# Changing a nanobody against a DUF952 protein

The target was a DUF952 domain-containing protein from Actinomycetes. The site combined helices, strands and loops, and presented aliphatic and aromatic side chains alongside histidines and aspartates.

Target sequence: MSVRSAVGHRTLAGMSATILHLAHAADWAAAIASGEYAVSTRGATIEQVGYMHCSFTRQVAGVAEAFYADDPEPLVVLEIDVAALEAAGRTVRVEALDGAPEPFPHIYGGPLPVAAVVSVRGAEIDAQGRFRFSDGS

Starting nanobody: QLQLVESGGGLVQPGGSLRLSCEASGSISLILKMAWYRQAPGKQRELVAWIFDSGKTKYADSVKGRFTISRDNAKNTVYLQMNSLRPEDTAIYYCAALTIYNDYPPGHWGKGTPVTVSS

Here is the predicted structure of the unmutated complex.
């Protein structure tokens, strides 16, 4: 397991782990066609931010409620395989940036290859503003 | 650097009104949404209202129908109009902002403006 000496972060290199990304379903559909997903968070590309915002399972509900509560577009949660990211030349860093209260996972090195996504689940924010995975088939 | 400055707090009787202001300066182009939080004595800080860059709003249940968040982009200022005030609205009110670089709110805070509702 590699640990980089930098302020508030470490890499997840060599681990069989997954991390999550909350996405607009339409952006994911477009990424399937192109082979790559270029969004970092709503309103910002990976190129603009310099990394892709991701979360661990325990963090995704808070991100959804904080960033997407006003957003009427359908949402999905992408489950991303870290080993597949590394094979594609990407690096995952777990870091607390800009005064964050805890570290979050971030993907560096360019757009997300769609082949790194191992599952896609629907998601929604209900009328009370609470996140849930959609029951879907 | 992003800076947030609140104003407009004070002492008011139950049933009265106040209008809080929060002026943002510095790196304002990075802001995705602005919010008001409040902290009553002995309690945890809680969300009162959000306004997103889209103009859409969200309110805590305890303030719906009484408080209105709004924004003047020309002045980089967010307002909280507080009507029908109750003693339980007594708190320090904080302005907060969330940027494209943040993983989780709140990203940046003002210093707060006190509001006291008492008869």
């Amino acid at each position: 397991m590699s640990v980089r000496s930098a302020v508030g972060h470490r890499t997840l290199a060599g681990m069989s782990a997954t991390i999550l990304h909350l996405a607009h379903a339409a952006d994911w559909a477009a990424a399937i066609a192109s082979g790559e997903y270029a969004v970092s968070t709503r309103g910002a590309t990976i190129e603009q931010v310099g990394y892709m915002h991701c979360s661990f399972t325990r963090q995704v509900a808070g991100v959804a409620e904080a960033f997407y509560a006003d957003d009427p577009e359908p949402l999905v949660v992408l489950e991303i395989d870290v080993a597949a990211l590394e094979a594609a030349g990407r690096t995952v860093r777990v870091e607390a940036l800009d005064g964050a209260p805890e570290p979050f996972p971030h993907i560096y090195g360019g757009p997300l290859p769609v082949a790194a996504v191992v599952s896609v689940r629907g998601a929604e924010i209900d009328a009370q503003g609470r996140f849930r995975f959609s029951d879907g088939s | 650097q992003l800076q947030l400055v609140e104003s407009g707090g004070g002492l008011v009787q139950p049933g009265g009104s106040l209008r809080l202001s929060c002026e943002a300066s510095g790196s304002i182009s990075l802001i995705l949404k602005m919010a008001w939080y409040r902290q009553a004595p002995g309690k945890q800080r809680e969300l009162v209202a959000w306004i997103f860059d889209s103009g859409k709003t969200k309110y805590a249940d305890s303030v719906k129908g009484r408080f209105t968040i709004s924004r003047d982009n020309a002045k980089n200022t967010v307002y909280l109009q507080m009507n029908s005030l109750r003693p339980e609205d007594t708190a320090i009110y904080y302005c907060a902002a969330l940027t494209i670089y943040n993983d989780y709110p709140p990203g940046h805070w003002g210093k707060g403006t006190p509001v006291t509702v008492s008869s």

All structures and binding outcomes here were predicted, and none was checked by experiment. Residues are numbered sequentially along each chain, without an antibody numbering scheme.

In the starting model, binder L32 and L98 lay against target F67, and binder K33 hydrogen-bonded to the backbone of target A66. CDR2 gathered F52, S54 and K56 around target D70. In CDR3, I100 and Y101 touched target A44 and V49, respectively, and used their backbones to bond to target H53 and Y51. Binder D103 hydrogen-bonded to target H53 and H106, while binder Y104 rested on target G62.

## K58N/P105G

The double change K58N/P105G improved predicted binding over the start. In CDR2, K58 had only grazed target A69, and the asparagine made no lasting contact. CDR3 position 105 had no lasting contact as either proline or glycine. Glycine may have let the loop settle more comfortably, but the contacts did not explain the gain, and neither change was tested alone. This mutant became the current lead.

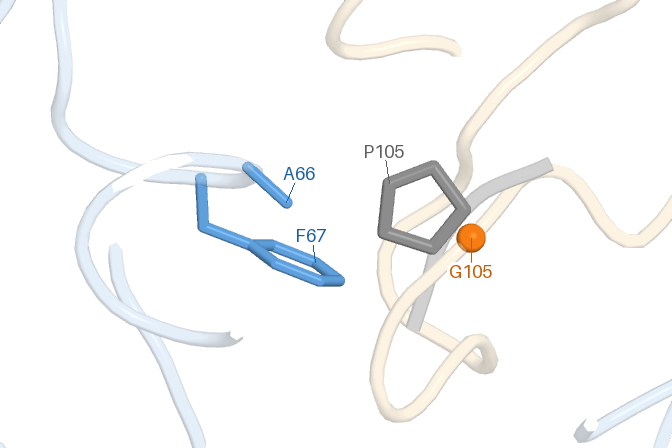
The P105G change is shown near target A66 and F67, with the old side chain in gray, the new residue in orange and the target residues in blue. Dashes in these pictures mark polar contacts in a single prediction; a bond that most other predictions lack is treated as absent in the text.

## S54N

With S54N, predicted binding was greatly reduced. The CDR2 serine had hydrogen-bonded to target D70, whereas asparagine only brushed D70 and target R42. Binder F52 gained contact with R42, but both F52 and binder K56 lost their hold on target A69. The longer amide probably could not fit where the small hydroxyl had, and so disturbed its neighbours. Serine was kept.

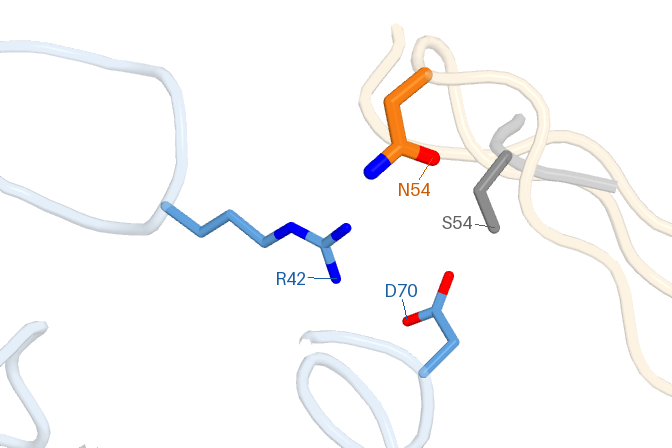
The S54N change is shown with target R42 and D70.

## Y101L

Y101L left predicted binding essentially unchanged. Like the tyrosine, leucine at this CDR3 position lay against target V49 and kept the backbone hydrogen bond to target Y51, while binder I100 picked up contact with target T41. The aromatic ring and its hydroxyl thus seemed dispensable if another hydrophobic group reached V49. The current lead retained tyrosine.

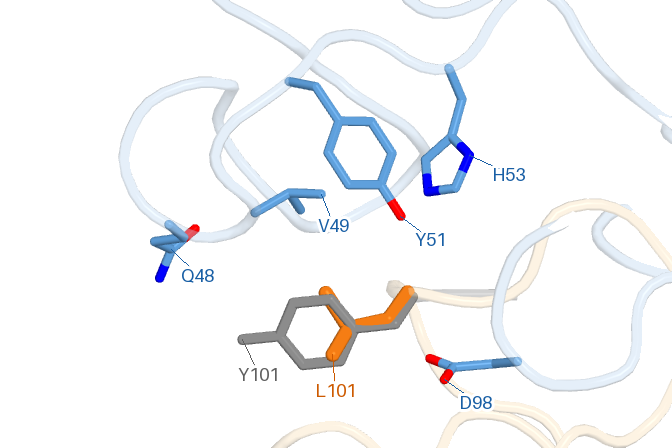
The Y101L change is shown among target Q48, V49, Y51, H53 and D98.

## Y101I

Placing isoleucine there, Y101I, reduced predicted binding. The backbone bond to target Y51 survived, but the packing against target V49 disappeared, and a new contact between binder L98 and target A66 did not make up for it. Isoleucine branches closer to the backbone than leucine or tyrosine, so its shape may have kept it from V49. The change was dropped.

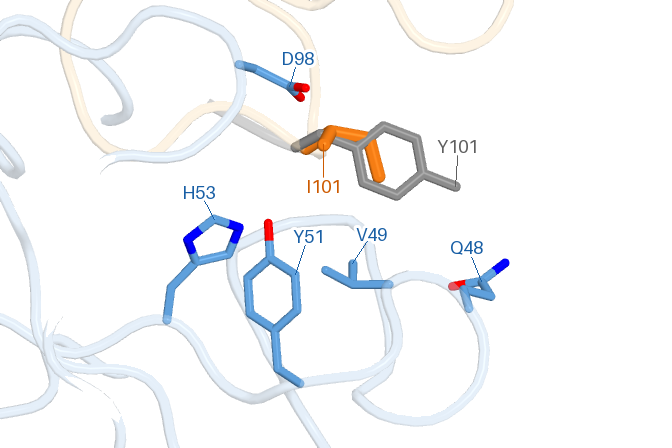
Target Q48, V49, Y51, H53 and D98 are drawn around the Y101I change.

## D53N

Predicted binding improved with D53N in CDR2. The binder's aspartate had sat close to target D70, bringing negative charges together. Asparagine, similar in size but neutral, formed no persistent contact, so the benefit most likely came from removing repulsion. D53N joined K58N/P105G in the current lead.

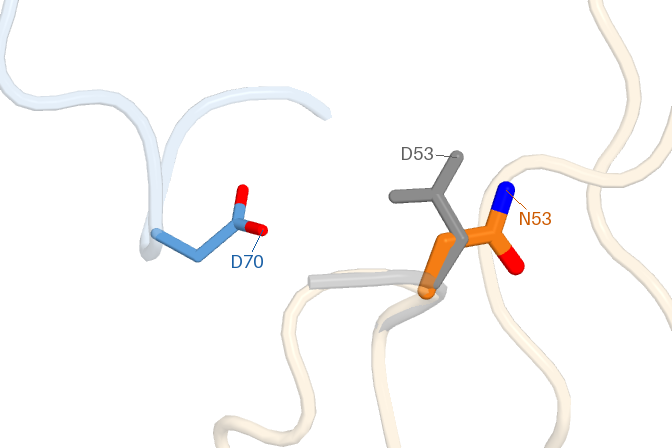
The D53N change is shown beside target D70.

## I100V/D103P

The CDR3 pair I100V/D103P sharply reduced predicted binding. In the current lead, binder I100 had nestled against target A44 and V49, and binder D103 had bonded to target H53 and H106. The mutant could not be placed reliably on the target, so its contacts were unknown. Valine offers less hydrophobic surface, and proline removes the carboxylate while constraining the backbone. Either could have been responsible, and neither was kept.

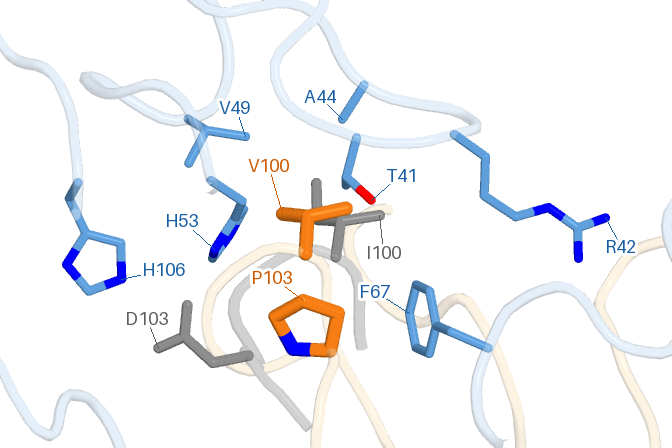
The I100V/D103P changes are shown with target T41, R42, A44, V49, H53, F67 and H106.

## W50I/G107R

For W50I/G107R, predicted binding was much reduced. In CDR3, G107 had scarcely reached target D98, while arginine lay along target G99, A100 and P101 and bonded to the G99 backbone. In CDR2, isoleucine lost the tryptophan's light touch on target A69, and binder F52 came away from target F67 and A69. The tryptophan may have buttressed F52, although the two changes were not separated. Despite the arginine's new contacts, the pair was discarded.

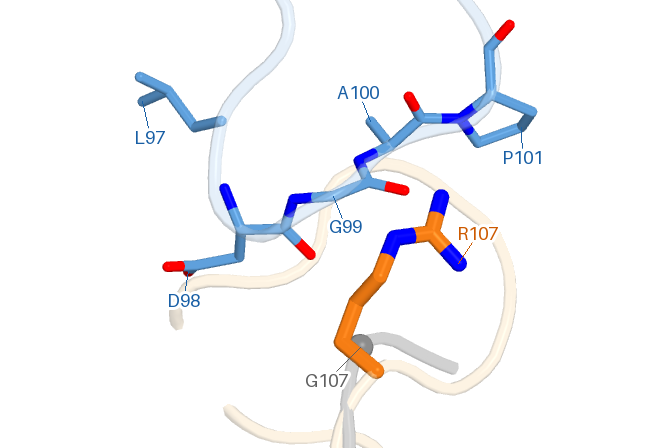
The G107R change is shown alongside target L97, D98, G99, A100 and P101.

## F52D

F52D caused a large reduction in predicted binding. The CDR2 phenylalanine had spanned target F67, A69 and D70, and with aspartate no dependable arrangement of the complex emerged. Losing the ring and bringing a negative charge toward D70 probably both counted against it. The current lead kept F52.

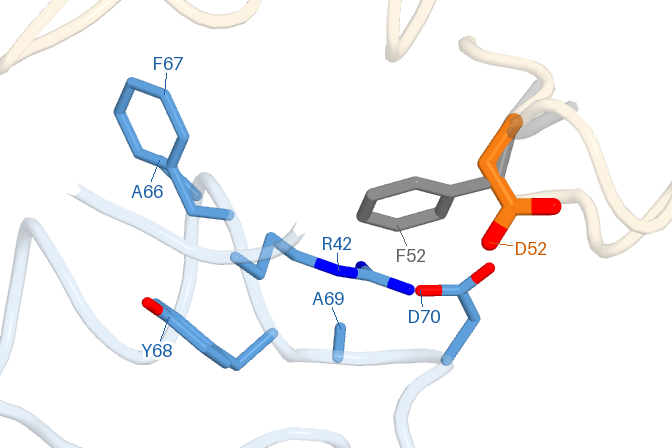
The F52D mutant is laid onto the earlier design's pose, with target R42, A66, F67, Y68, A69 and D70.

## L30S

In CDR1, L30S improved predicted binding. Neither leucine nor serine made a sustained contact with the target, although binder I100 gained packing against target T41. A small polar residue may have suited this loop better, but the contacts offered no direct explanation. L30S was carried forward in the current lead.

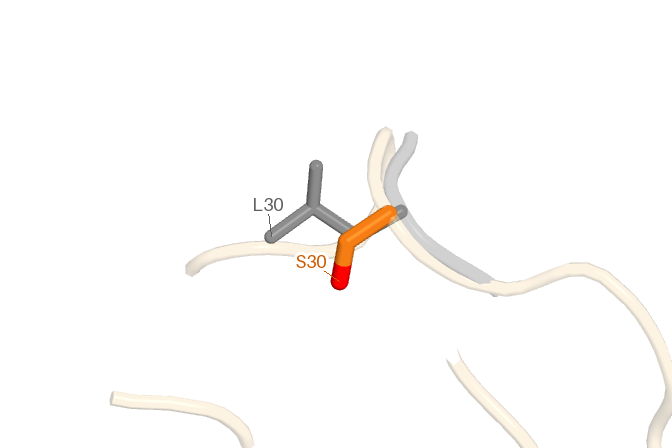
The L30S change is shown with no target residue close enough to be drawn.

## K56L

Predicted binding was reduced by K56L. The CDR2 lysine had rested against target D70 and hydrogen-bonded to the backbone of target A69. Leucine touched both residues but lacked that bond, and binder W50 lost its contact with A69. A positively charged hydrogen-bond donor seemed a better match for this acidic loop than a purely hydrophobic group, and lysine stayed.

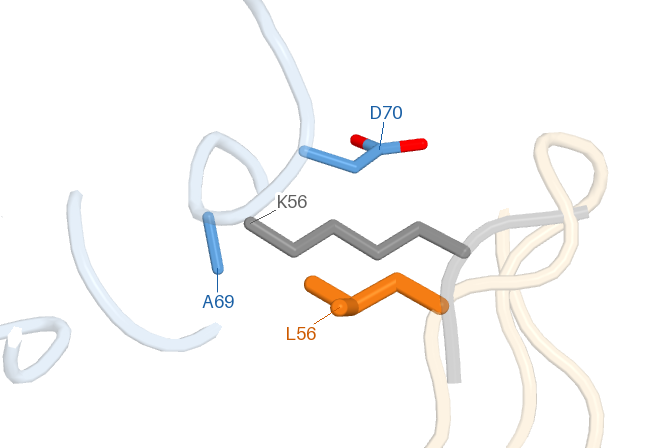
The K56L change is shown next to target A69 and D70.

## N102F/D103L

Together, N102F/D103L strongly reduced predicted binding. Binder N102 had only skimmed target H53, F67 and D98, whereas binder D103 had bonded to the target histidines and leaned on target F104. With both CDR3 residues hydrophobic, the model gave no trustworthy placement. Loss of the histidine bonds was a plausible cause, but crowding by the new phenylalanine could also have contributed. Both changes were set aside.

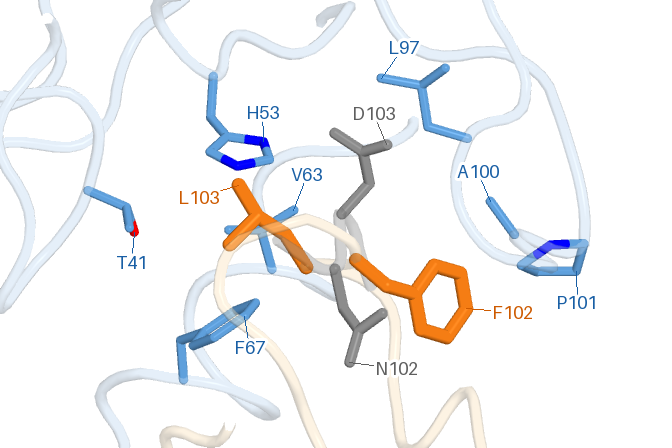
The N102F/D103L changes are shown with target T41, H53, V63, F67, L97, A100 and P101.

## Y101G

Removing the side chain with Y101G greatly reduced predicted binding. The tyrosine had covered target V49 and bonded through its backbone to target Y51, but the position of the glycine mutant on the target was uncertain. Together with the leucine and isoleucine results, this suggested a need for a side chain that reached V49. Glycine's flexibility may also have loosened the loop. Tyrosine was retained.

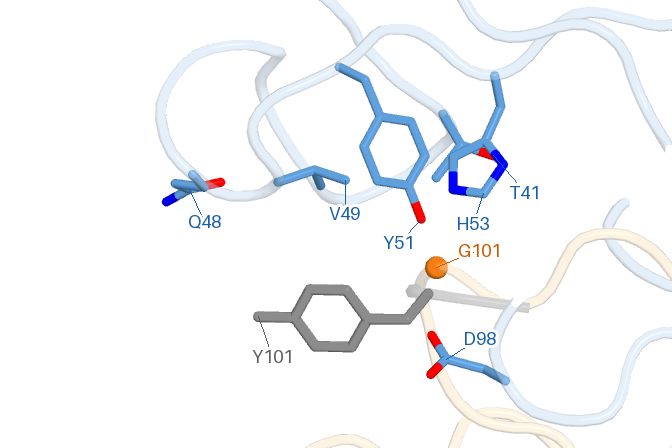
Target T41, Q48, V49, Y51, H53 and D98 are drawn around the Y101G change.

## I100L

I100L reduced predicted binding by a wide margin. The binder's isoleucine had fitted against target T41, A44 and V49. Leucine kept the A44 contact and the backbone bond to target H53, but lost T41 and V49. Because the two side chains are isomers, the result pointed to shape, with branching near the backbone apparently suiting this patch. The current lead kept isoleucine.

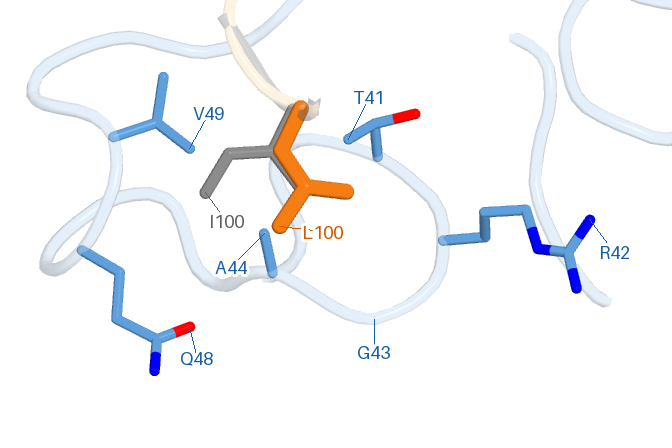
The I100L change is shown against target T41, R42, G43, A44, Q48 and V49.

## T99W/N102T

Predicted binding was severely reduced in the T99W/N102T mutant. Both CDR3 residues had made only glancing contacts, T99 with target F67 and N102 with target H53, F67 and D98. The mutant yielded no reliable complex to compare. Tryptophan may have been too bulky, or threonine may have altered the loop's conformation, but their effects could not be separated. Neither was adopted.

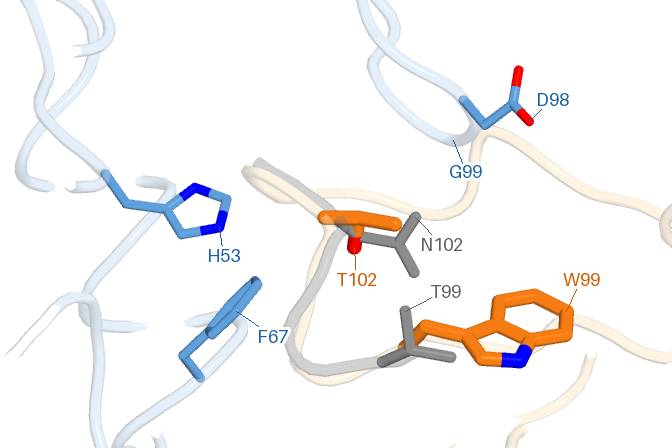
The T99W/N102T changes are shown with target H53, F67, D98 and G99.

## N102S

On its own, N102S reduced predicted binding. Where the asparagine had made only faint contacts, serine packed against target F67 and hydrogen-bonded to target D98. Meanwhile, binder I100 lost contact with target T41. The local gains did not explain the outcome, though they may have come with a shift that worsened the fit elsewhere in CDR3. Asparagine remained.

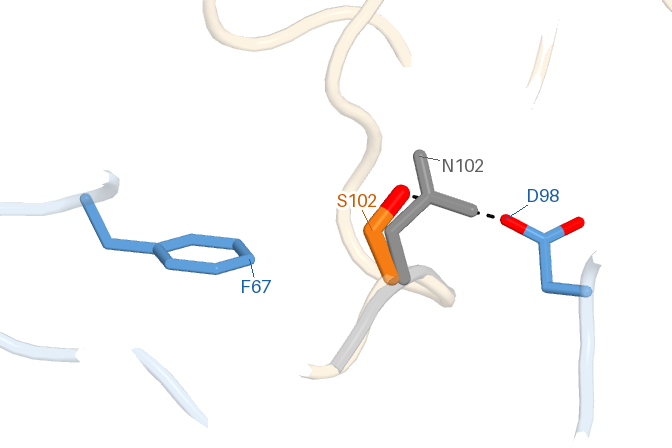
The N102S change is shown near target F67 and D98.

## N102S/D103S

The combination N102S/D103S greatly reduced predicted binding. Binder S102 again engaged target F67 and D98, adding a backbone bond to D98. Binder Y101 also reached D98, and binder Y104 reached target V63 and F67. Binder S103, however, kept only the contact with target F104 and lost the aspartate's bonds to target H53 and H106. Since N102S alone had cost less, the further reduction probably came from losing those bonds. The pair was not carried forward.

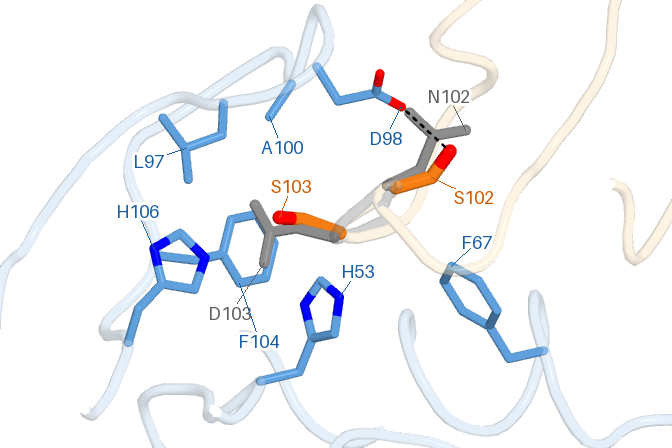
The N102S/D103S changes are shown with target H53, F67, L97, D98, A100, F104 and H106.

## L30S/D53N/K58N/P105G

The best design overall carried L30S/D53N/K58N/P105G. Its predicted binding was greatly improved over the start, and its interface was modelled with confidence. None of the changed residues made a steady contact with the target, so the gains appeared to be indirect.

Final sequence: QLQLVESGGGLVQPGGSLRLSCEASGSISSILKMAWYRQAPGKQRELVAWIFNSGKTNYADSVKGRFTISRDNAKNTVYLQMNSLRPEDTAIYYCAALTIYNDYGPGHWGKGTPVTVSS

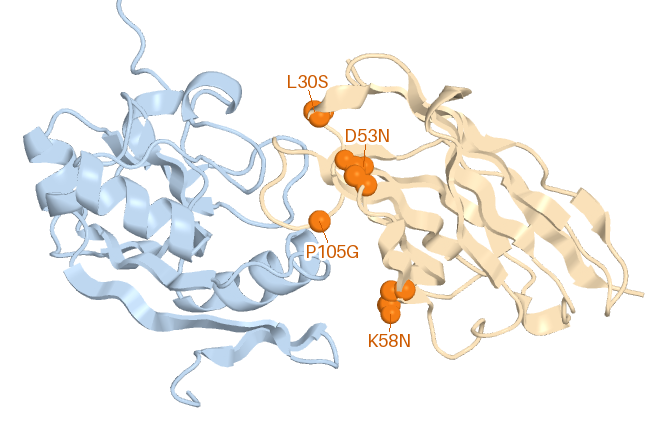
The whole final complex is shown with the target in pale blue, the binder in pale orange and the side chains that differ from the start as orange spheres.

## What this target wants from a binder

In CDR3, the predictions favored isoleucine at position 100 against target T41, A44 and V49, and tyrosine or leucine at 101 to cover V49, with the backbone of these residues bonded to target H53 and Y51. They also favored asparagine at binder position 102 and an aspartate at 103 to bridge target H53 and H106.

In CDR2, the preferred arrangement had aromatic F52 across target F67, A69 and D70, a small hydroxyl at 54 bonded to D70, and lysine at 56 reaching the A69 backbone. Neutral asparagine was favored over aspartate at binder position 53. Binder L32, K33, W50, L98 and Y104 completed the modelled interface, although none was varied alone.

The predictions argued against placing acidic side chains near target D70, giving up the bonds to the histidines, or treating leucine and isoleucine as interchangeable. Mutants that gained new contacts while losing these established ones fared worse, whereas the changes that improved predicted binding left the main contact residues in place.